# Nanobody mutants against a Pseudonocardiaceae endonuclease/exonuclease/phosphatase family protein

The target is an endonuclease/exonuclease/phosphatase family protein from Pseudonocardiaceae, possibly one domain of it. The binder is a nanobody. Structures and binding outcomes alike are computed by a prediction model, not measured. Residues are numbered sequentially along each chain.

Target sequence: ARMVTWVRFADRRTGAELVVLNTHFDDQSDNARLRSAQLVRDRINGFTPGLAVVLTGDFNAPAERSATYDTLVTGAGLTDSWLAAAHRRTPRYTTWHDYRPLRENGRRIDWILTRGPVTVRAAAINTFTRDGQFPSDHLPVQALITVG

Starting nanobody, the first reference: QVQLQESGGGLVQAGGSLRLSCAASERTDSIGTMGWFRQGPGKEREFAAAIIWSGGITYYADSVKGRFTISRDNDKNTVYLQMNSLKPDDTAVYYCAAIRDLILGINGFPDFFDYWGQGTQVTVSS

Predicted complex (target, then binder):
């Protein structure tokens, strides 16, 4: 991975511990992305069983249809929050829009993945604009979760 | 039911600073995420900043990043928004919002937040 940052903390309401990892995979090489996924998988598989884990980032690979995704979802036992959410609050927008008109049902390359005692109550792909302009060439992906 | 009360709004010249406060009626250990939204004249309500209470993870809208800082005081059940280098475009009613659950990857849908304050006006003169 180009960069993986992480923080560990406890949900004060329930006492449940949570690790949140954020990463950004290579935008040009499928092989580099796959190697990054393998490293992140191995890191996550080294965590104590039952620990709540959230992995977020720009993976630069399509959800559901890439070796990168399969390595993380199948190989690390991660759940795709968009698919698992009880309520999806927006259409399934393509997450990289490059400041062009939004498209639906294309590639999702930005993901929130979870493992352990995490319930995904809602998910969204946010289309906020300010004065008609998107603040980024990617739409933010969001999840509302309960840990514990 | 959580009640939220904002304070600290007012009139300030461009380049100035204000600190907003939002006091919550419940202990902060029962609230997972708090944040600030704002609504300028003729505009839709938009995300400004949020904090996950337990871990202190913060999120900022691009329009305020580097100028605004969200923080919390556990003892006072209060979240703060320190607003520096204010611009006329920051003129808005600022709303405090909260939810008991965690919101990840936020760049703010208001729909995720369950509890809202009444708002406090910030006016930045040119």
């Amino acid at each position: 991975a180009r960069m993986v940052t992480w923080v560990r903390f406890a949900d004060r309401r329930t006492g449940a511990e949570l690790v949140v990892l954020n990463t950004h995979f290579d935008d040009q090489s499928d092989n580099a992305r796959l190697r990054s996924a393998q490293l992140v998988r191995d890191r996550i598989n080294g965590f104590t069983p039952g620990l709540a884990v959230v992995l977020t980032g720009d993976f630069n690979a399509p959800a559901e249809r890439s070796a990168t995704y399969d390595t993380l979802v199948t190989g690390a036992g991660l759940t795709d929050s968009w698919l698992a959410a009880a309520h999806r609050r927006t259409p399934r927008y393509t997450t990289w829009h490059d400041y062009r008109p939004l498209r639906e049902n294309g590639r999702r390359i930005d993901w929130i993945l979870t493992r352990g005692p995490v319930t995904v109550r809602a998910a969204a792909i946010n289309t906020f604009t300010r004065d008609g302009q998107f603040p980024s060439d990617h739409l933010p992906v969001q999840a509302l979760i309960t840990v514990g | 039911q959580v009640q939220l009360q904002e304070s600290g709004g007012g009139l300030v010249q461009a380049g100035g600073s204000l600190r907003l406060s939002c006091a919550a009626s419940e202990r902060t250990d029962s609230i997972g995420t708090m944040g600030w939204f704002r609504q300028g004249p003729g505009k839709e309500r938009e995300f400004a900043a949020a904090i996950i209470w337990s871990g202190g993870i913060t999120y900022y809208a691009d329009s305020v990043k580097g100028r605004f800082t969200i923080s919390r005081d556990n003892d006072k059940n209060t979240v703060y928004l320190q607003m520096n280098s204010l611009k006329p475009d920051d003129t808005a009613v600022y709303y405090c919002a909260a939810i008991r659950d965690l919101i990840l990857g936020i760049n703010g849908f208001p729909d995720f937040f369950d509890y809202w304050g009444q708002g406090t006006q910030v006016t930045v003169s040119s």

## 1. D101E, L102I, I106N

All three mutations sit in CDR3. In the reference, D101 forms salt bridges with target R13 and R121 and hydrogen-bonds to T146. L102 packs on I145 and pairs with it backbone to backbone, while I106 only grazes Q142.

The triple mutant is expected to enhance affinity, and it becomes the reference. E101 keeps the salt bridge to R121, gives up the one to R13, and now packs on L144 and T146. I102 repeats the contacts of L102, and N106 lies lightly against P140, V141 and Q142. Glutamate's longer chain may help it reach R121 while lying along the strand, but the three mutations arrive together and none can be credited alone.

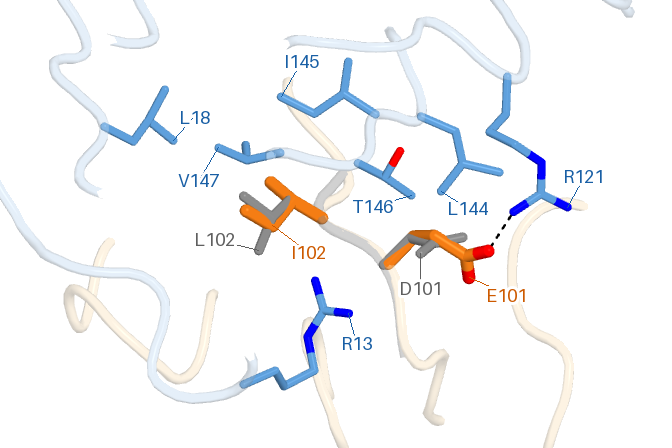
Close-up of D101E and L102I, old side chains gray, new ones orange and target residues blue, including R13, R121, L144, I145 and T146. The close-ups each come from a single predicted structure, whose polar contacts are dashed; the text follows the consensus of the predictions, so the two can differ.

## 2. I57E

I57, in CDR2, rests on target F9 and V20, an oily patch. The mutation replaces its hydrocarbon side chain with a negatively charged one.

The mutant is expected to reduce affinity severely, and the reference stands. The model no longer settles on a reliable placement for the nanobody, so no new contacts can be read. A likely reason is that the carboxylate would have to shed water beside F9 and V20, which offer no charge in return.

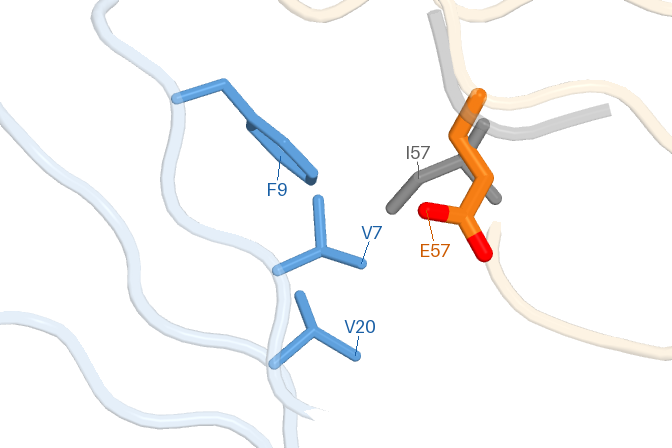
Close-up of I57E, with target residues V7, F9 and V20.

## 3. I52R

I52 is another CDR2 residue, touching target F9 lightly. Here it becomes arginine, long and positively charged.

The modelled interaction gets far weaker, and the reference is kept. Once again the nanobody has no dependable position on the target. The old contact is small, so its loss alone hardly accounts for the size of the drop; burying a positive charge near F9 is a plausible cause.

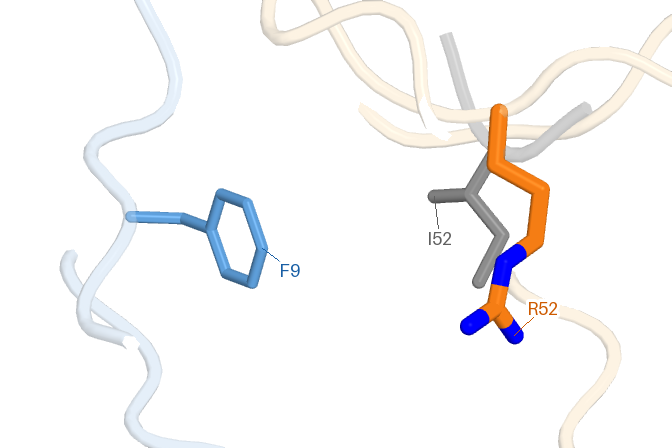
Close-up of I52R, with target residue F9.

## 4. G32P, L104A, F112P

G32, in CDR1, has no lasting contact with the target. The other two residues are in CDR3. L104 packs on V54, I112 and I145 and shares a backbone-backbone hydrogen bond with A143. F112 covers R89, A122, A123, A124, Q142 and L144.

This mutant is expected to reduce affinity drastically, so the reference does not change. No trustworthy pose remains. Two large hydrophobic side chains are cut down at once, which probably strips away much of the buried surface, though the trial cannot divide the blame among the three mutations.

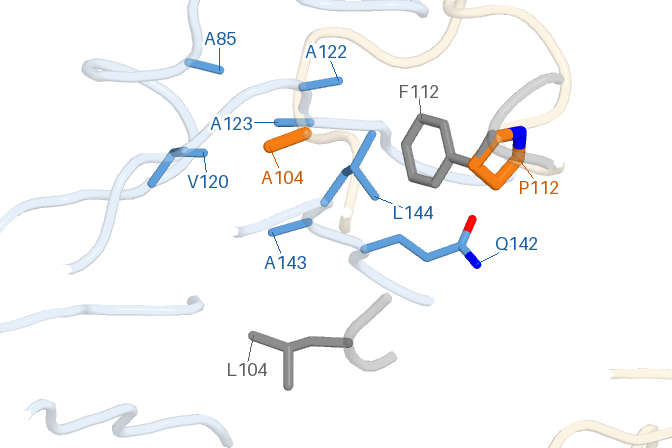
Close-up of L104A and F112P, the variant laid onto the earlier design's pose, with target residues A122, A123, Q142, A143 and L144.

## 5. D29V, I31Q, L104F

D29 and I31 belong to CDR1. D29 lies lightly against target R12 and R13, and I31 has no steady contact. In CDR3, L104 is the residue packed on V54, I112 and I145; this time it is enlarged to phenylalanine.

The modelled interaction gets weaker, and the reference remains. V29 loses its touch on the arginines, whereas Q31 gains packing on R13. F104 reaches L18 and V20 and keeps its backbone bond to A143, but it leaves I112, and F112 drops A123. The ring may be too bulky for this site, although the CDR1 mutations could also contribute.

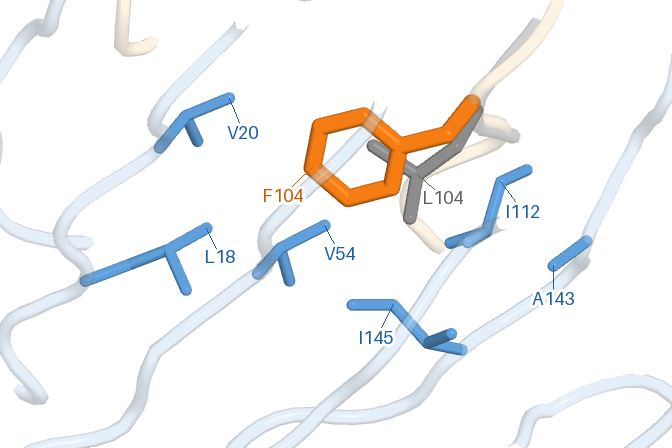
Close-up of L104F, with target residues L18, V20, V54, I112, A143 and I145.

## 6. S30E

S30, in CDR1, only brushes target R13. The mutation puts a negative charge near that arginine.

Predicted affinity is essentially unchanged, and the reference stays. E30 does pack on R13, and neighbouring T28, W53 and S54 pick up contacts with R12 or A10. No salt bridge forms, however, which may be why the opposite charge brings no expected benefit.

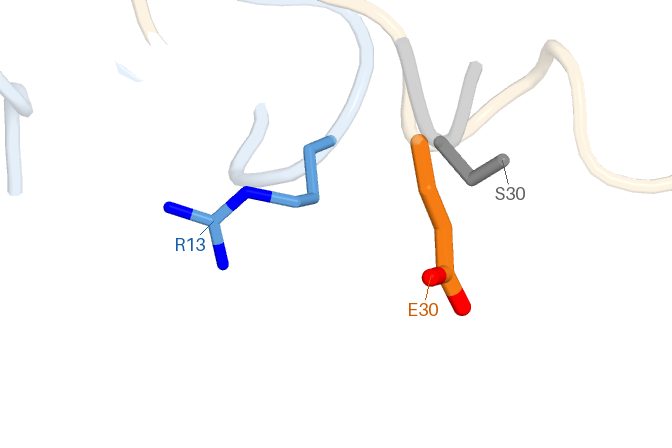
Close-up of S30E, with target residue R13.

## 7. G32Y, E101W, I102V

G32 in CDR1 still has no steady partner on the target. In CDR3, E101 holds the salt bridge to R121 and packs on L144 and T146, and I102 packs on I145 while pairing with its backbone. The mutant carries tyrosine, tryptophan and valine at these positions.

It is expected to reduce affinity very strongly, and the reference is retained. The nanobody's placement becomes unreliable. Tryptophan cannot form the salt bridge to R121, a probable part of the loss, but the mutations are not separated here.

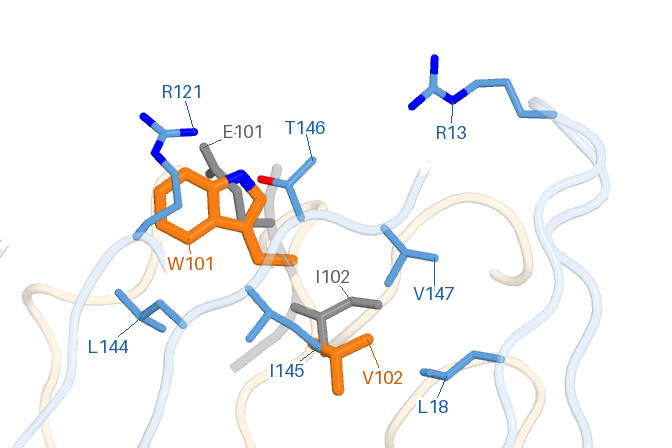
Close-up of E101W and I102V, with target residues R13, R121, L144, I145 and T146.

## 8. D29Q, F109Y, F112Y

D29 in CDR1 lies near target R12 and R13. The two CDR3 phenylalanines cover more: F109 packs on R89, and F112 spans R89, three alanines (A122, A123, A124), Q142 and L144. Each tyrosine adds a hydroxyl to the ring.

The modelled interaction gets much weaker, leaving the reference in place, although a pose can still be read. Y109 gains hydrogen bonds to N126 and to the backbone of T127. Y112 loses all three alanines, and elsewhere the D89 salt bridge with R130 disappears. The polar hydroxyl may suit the alanine patch poorly, but three mutations share the result.

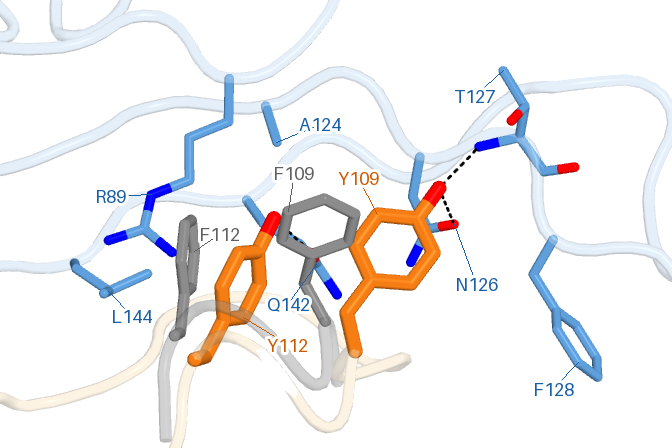
Close-up of F109Y and F112Y, with target residues R89, A124, N126, T127, Q142 and L144.

## 9. I102K

I102 sits in CDR3, its side chain on target I145 and its backbone bonded to the backbone of the same residue. Lysine replaces the branched hydrocarbon with a long, positively charged chain.

A severe reduction in affinity is expected, and the reference is unchanged. The model finds no convincing pose. The charge probably pays a heavy price for being placed against I145.

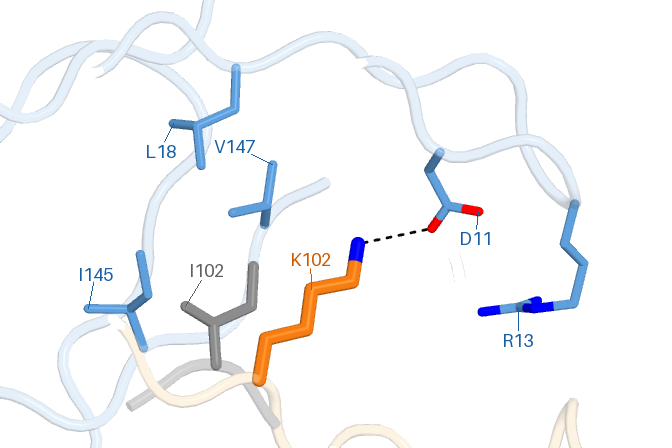
Close-up of I102K, with target residues D11, R13, L18, I145 and V147.

## 10. L104I

L104, in CDR3, packs on target V54, I112 and I145 and holds the backbone-backbone bond with A143. The mutation keeps the side chain's size and oiliness but moves its branch closer to the backbone.

The mutant is expected to enhance affinity and becomes the reference. I104 makes the same listed contacts as L104, so they do not explain the gain. A better fit of the branched shape is possible, but unproven.

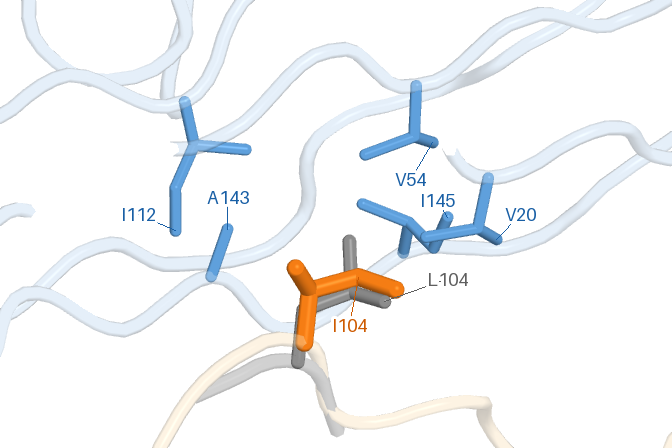
Close-up of L104I, with target residues V20, V54, I112, A143 and I145.

## 11. I102Y, I103L, G105L

These are three CDR3 mutations. I102 packs on target I145 and pairs with its backbone, I103 packs on L144, and G105 lies lightly along V141 and Q142.

Predicted affinity stays about level, so the reference is not replaced. Y102 keeps the backbone pairing and adds a hydrogen bond to D11 along with packing on F9 and V147. L103 still covers L144, and L105 packs on Q142. Against this, I57 loses F9 and D89 loses its salt bridge with R130, so gains and losses may roughly cancel.

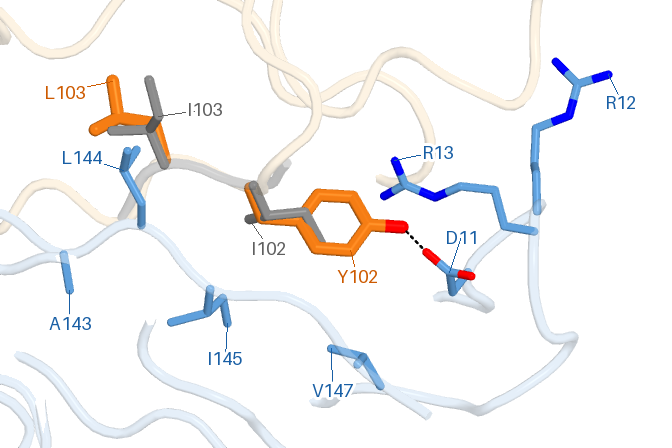
Close-up of I102Y and I103L, with target residues D11, A143, L144, I145 and V147.

## 12. I104F

Position 104 in CDR3 is mutated on its own, from the isoleucine now in the reference to phenylalanine. I104 packs on target V54, I112 and I145 and bonds to the backbone of A143.

The mutant is expected to reduce affinity, and the reference keeps I104. F104 preserves the backbone bond and gains V20, but no longer packs on I112. As in the earlier mutant carrying this residue, the flat, bulky ring seems a poorer fit than a compact aliphatic chain.

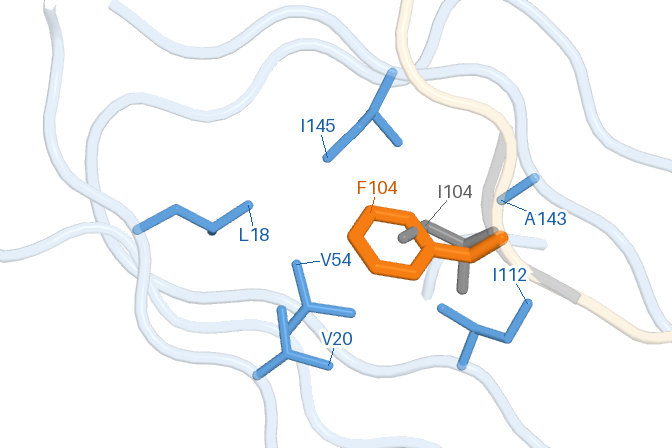
Close-up of I104F, with target residues L18, V20, V54, I112, A143 and I145.

## 13. I99V

I99, at the start of CDR3, packs on target L144. Valine is one carbon shorter and equally nonpolar.

The modelled interaction gets stronger, and V99 enters the reference. The packing on L144 survives. Nearby, E101 adds I145, and I104 now packs on V20 and T56 as well. The trimmed side chain may let the rest of the loop settle closer.

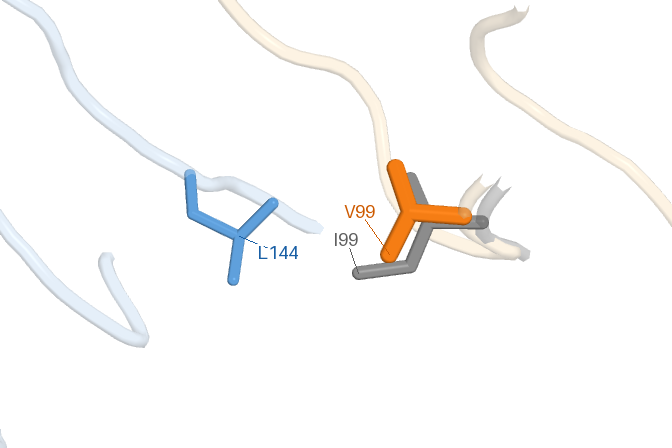
Close-up of I99V, with target residue L144.

## 14. G55F, E101G, I104R

G55, in CDR2, lies lightly against target V7 and F9. In CDR3, E101 holds its salt bridge to R121 and packs on L144, I145 and T146, while I104 is surrounded by V20, V54, T56, I112 and I145.

The mutant is expected to reduce affinity drastically, and the reference stands. Its pose cannot be trusted. The mutations remove one charge that has a partner and place another in a largely oily site, a likely double cost, though G55F may add to it.

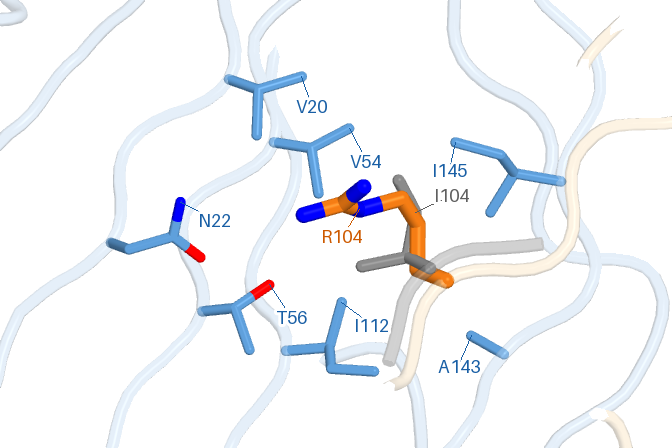
Close-up of I104R, with target residues V20, V54, T56, I112, A143 and I145.

## 15. G55S

The same CDR2 glycine, close to target V7 and F9, now changes alone, gaining a small hydroxyl-bearing side chain.

Affinity is expected to fall, and G55 stays in the reference. S55 does pack on F9, but I52 loses that residue, K43 loses its salt bridge with D131, and E46 no longer packs on R130. Even a small side chain here may shift how the nanobody sits.

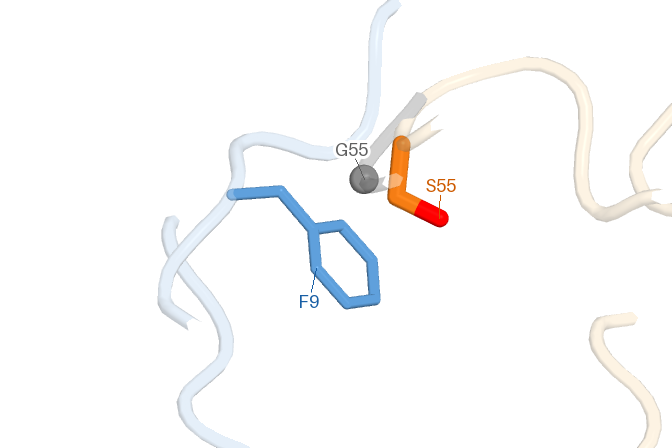
Close-up of G55S, with target residue F9.

## 16. D29N

D29, in CDR1, packs on target R12. Asparagine has nearly the same shape without the negative charge.

Predicted affinity barely moves, and the reference keeps D29. N29 touches R12 only lightly, and E46 loses its packing on R130. The charge at position 29 seems to matter little, in line with the absence of a salt bridge there.

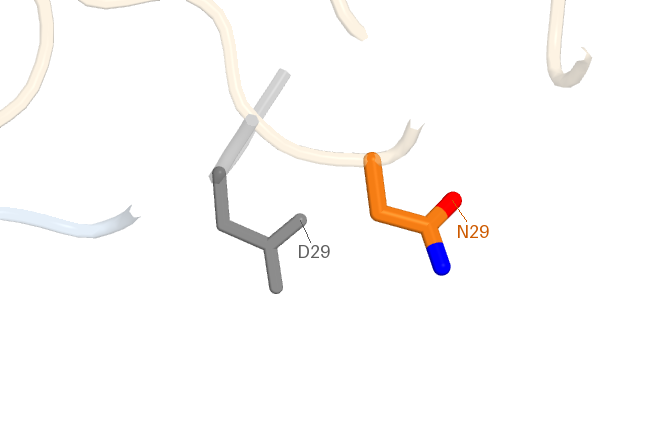
Close-up of D29N, the old binder laid onto the new pose, with no target residue close enough to be drawn.

## 17. N106I

N106, in CDR3, forms a hydrogen bond from its backbone to target Q142. This mutation restores the isoleucine of the starting nanobody at that one position.

The modelled interaction gets weaker, so N106 remains. I106 merely skims Q142 without the hydrogen bond, and I104 loses V20 and T56. An oily side chain is probably less at ease beside the polar glutamine.

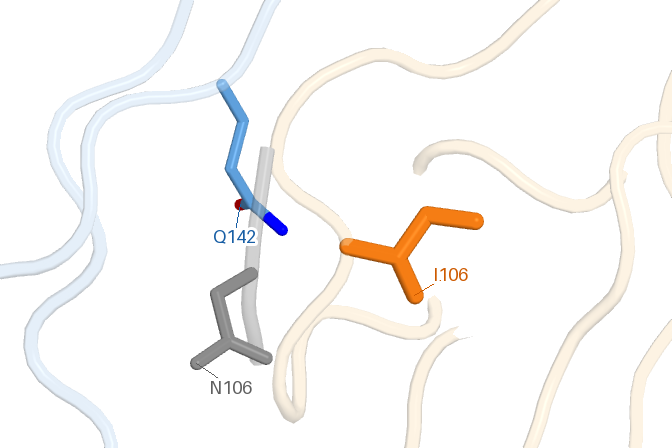
Close-up of N106I, with target residue Q142.

## The final reference

The best design carries I99V, D101E, L102I, L104I and I106N. It is predicted to bind far more strongly than the starting nanobody.

Final nanobody: QVQLQESGGGLVQAGGSLRLSCAASERTDSIGTMGWFRQGPGKEREFAAAIIWSGGITYYADSVKGRFTISRDNDKNTVYLQMNSLKPDDTAVYYCAAVREIIIGNNGFPDFFDYWGQGTQVTVSS

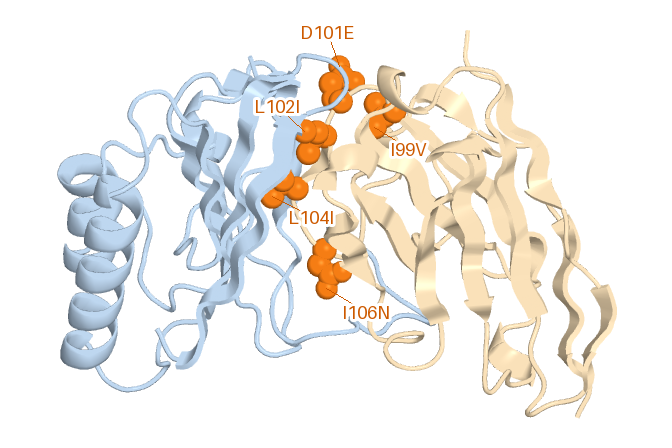
The whole final complex, target pale blue and nanobody pale orange, with the side chains that differ from the start as orange spheres.

## What this target wants from a binder

The predictions favor a CDR3 that lies along the target strand through A143 and I145, pairing with it by backbone and filling the oily surface with compact aliphatic side chains. Position 104 is the clearest case: isoleucine is preferred to leucine, phenylalanine is worse, and alanine and arginine appear only in failed combinations. Valine suits position 99 against L144. Position 102 favors an uncharged side chain on I145; lysine fails alone, while tyrosine is tolerated in a combination.

Glutamate at 101 offers R121 a salt bridge, and both mutants lacking an acid there fail, though always with other mutations. Asparagine is favored over isoleucine at 106, beside Q142. Phenylalanines at 109 and 112 look worth keeping, with the doubt that their replacements were never tested singly.

In CDR2, positions 52 and 57 call for nonpolar side chains near F9 and V20, and position 55 for glycine. CDR1 positions 29 and 30 are more forgiving. Above all, the predictions advise against placing charge on the oily patch, or bulk where the fit is already close.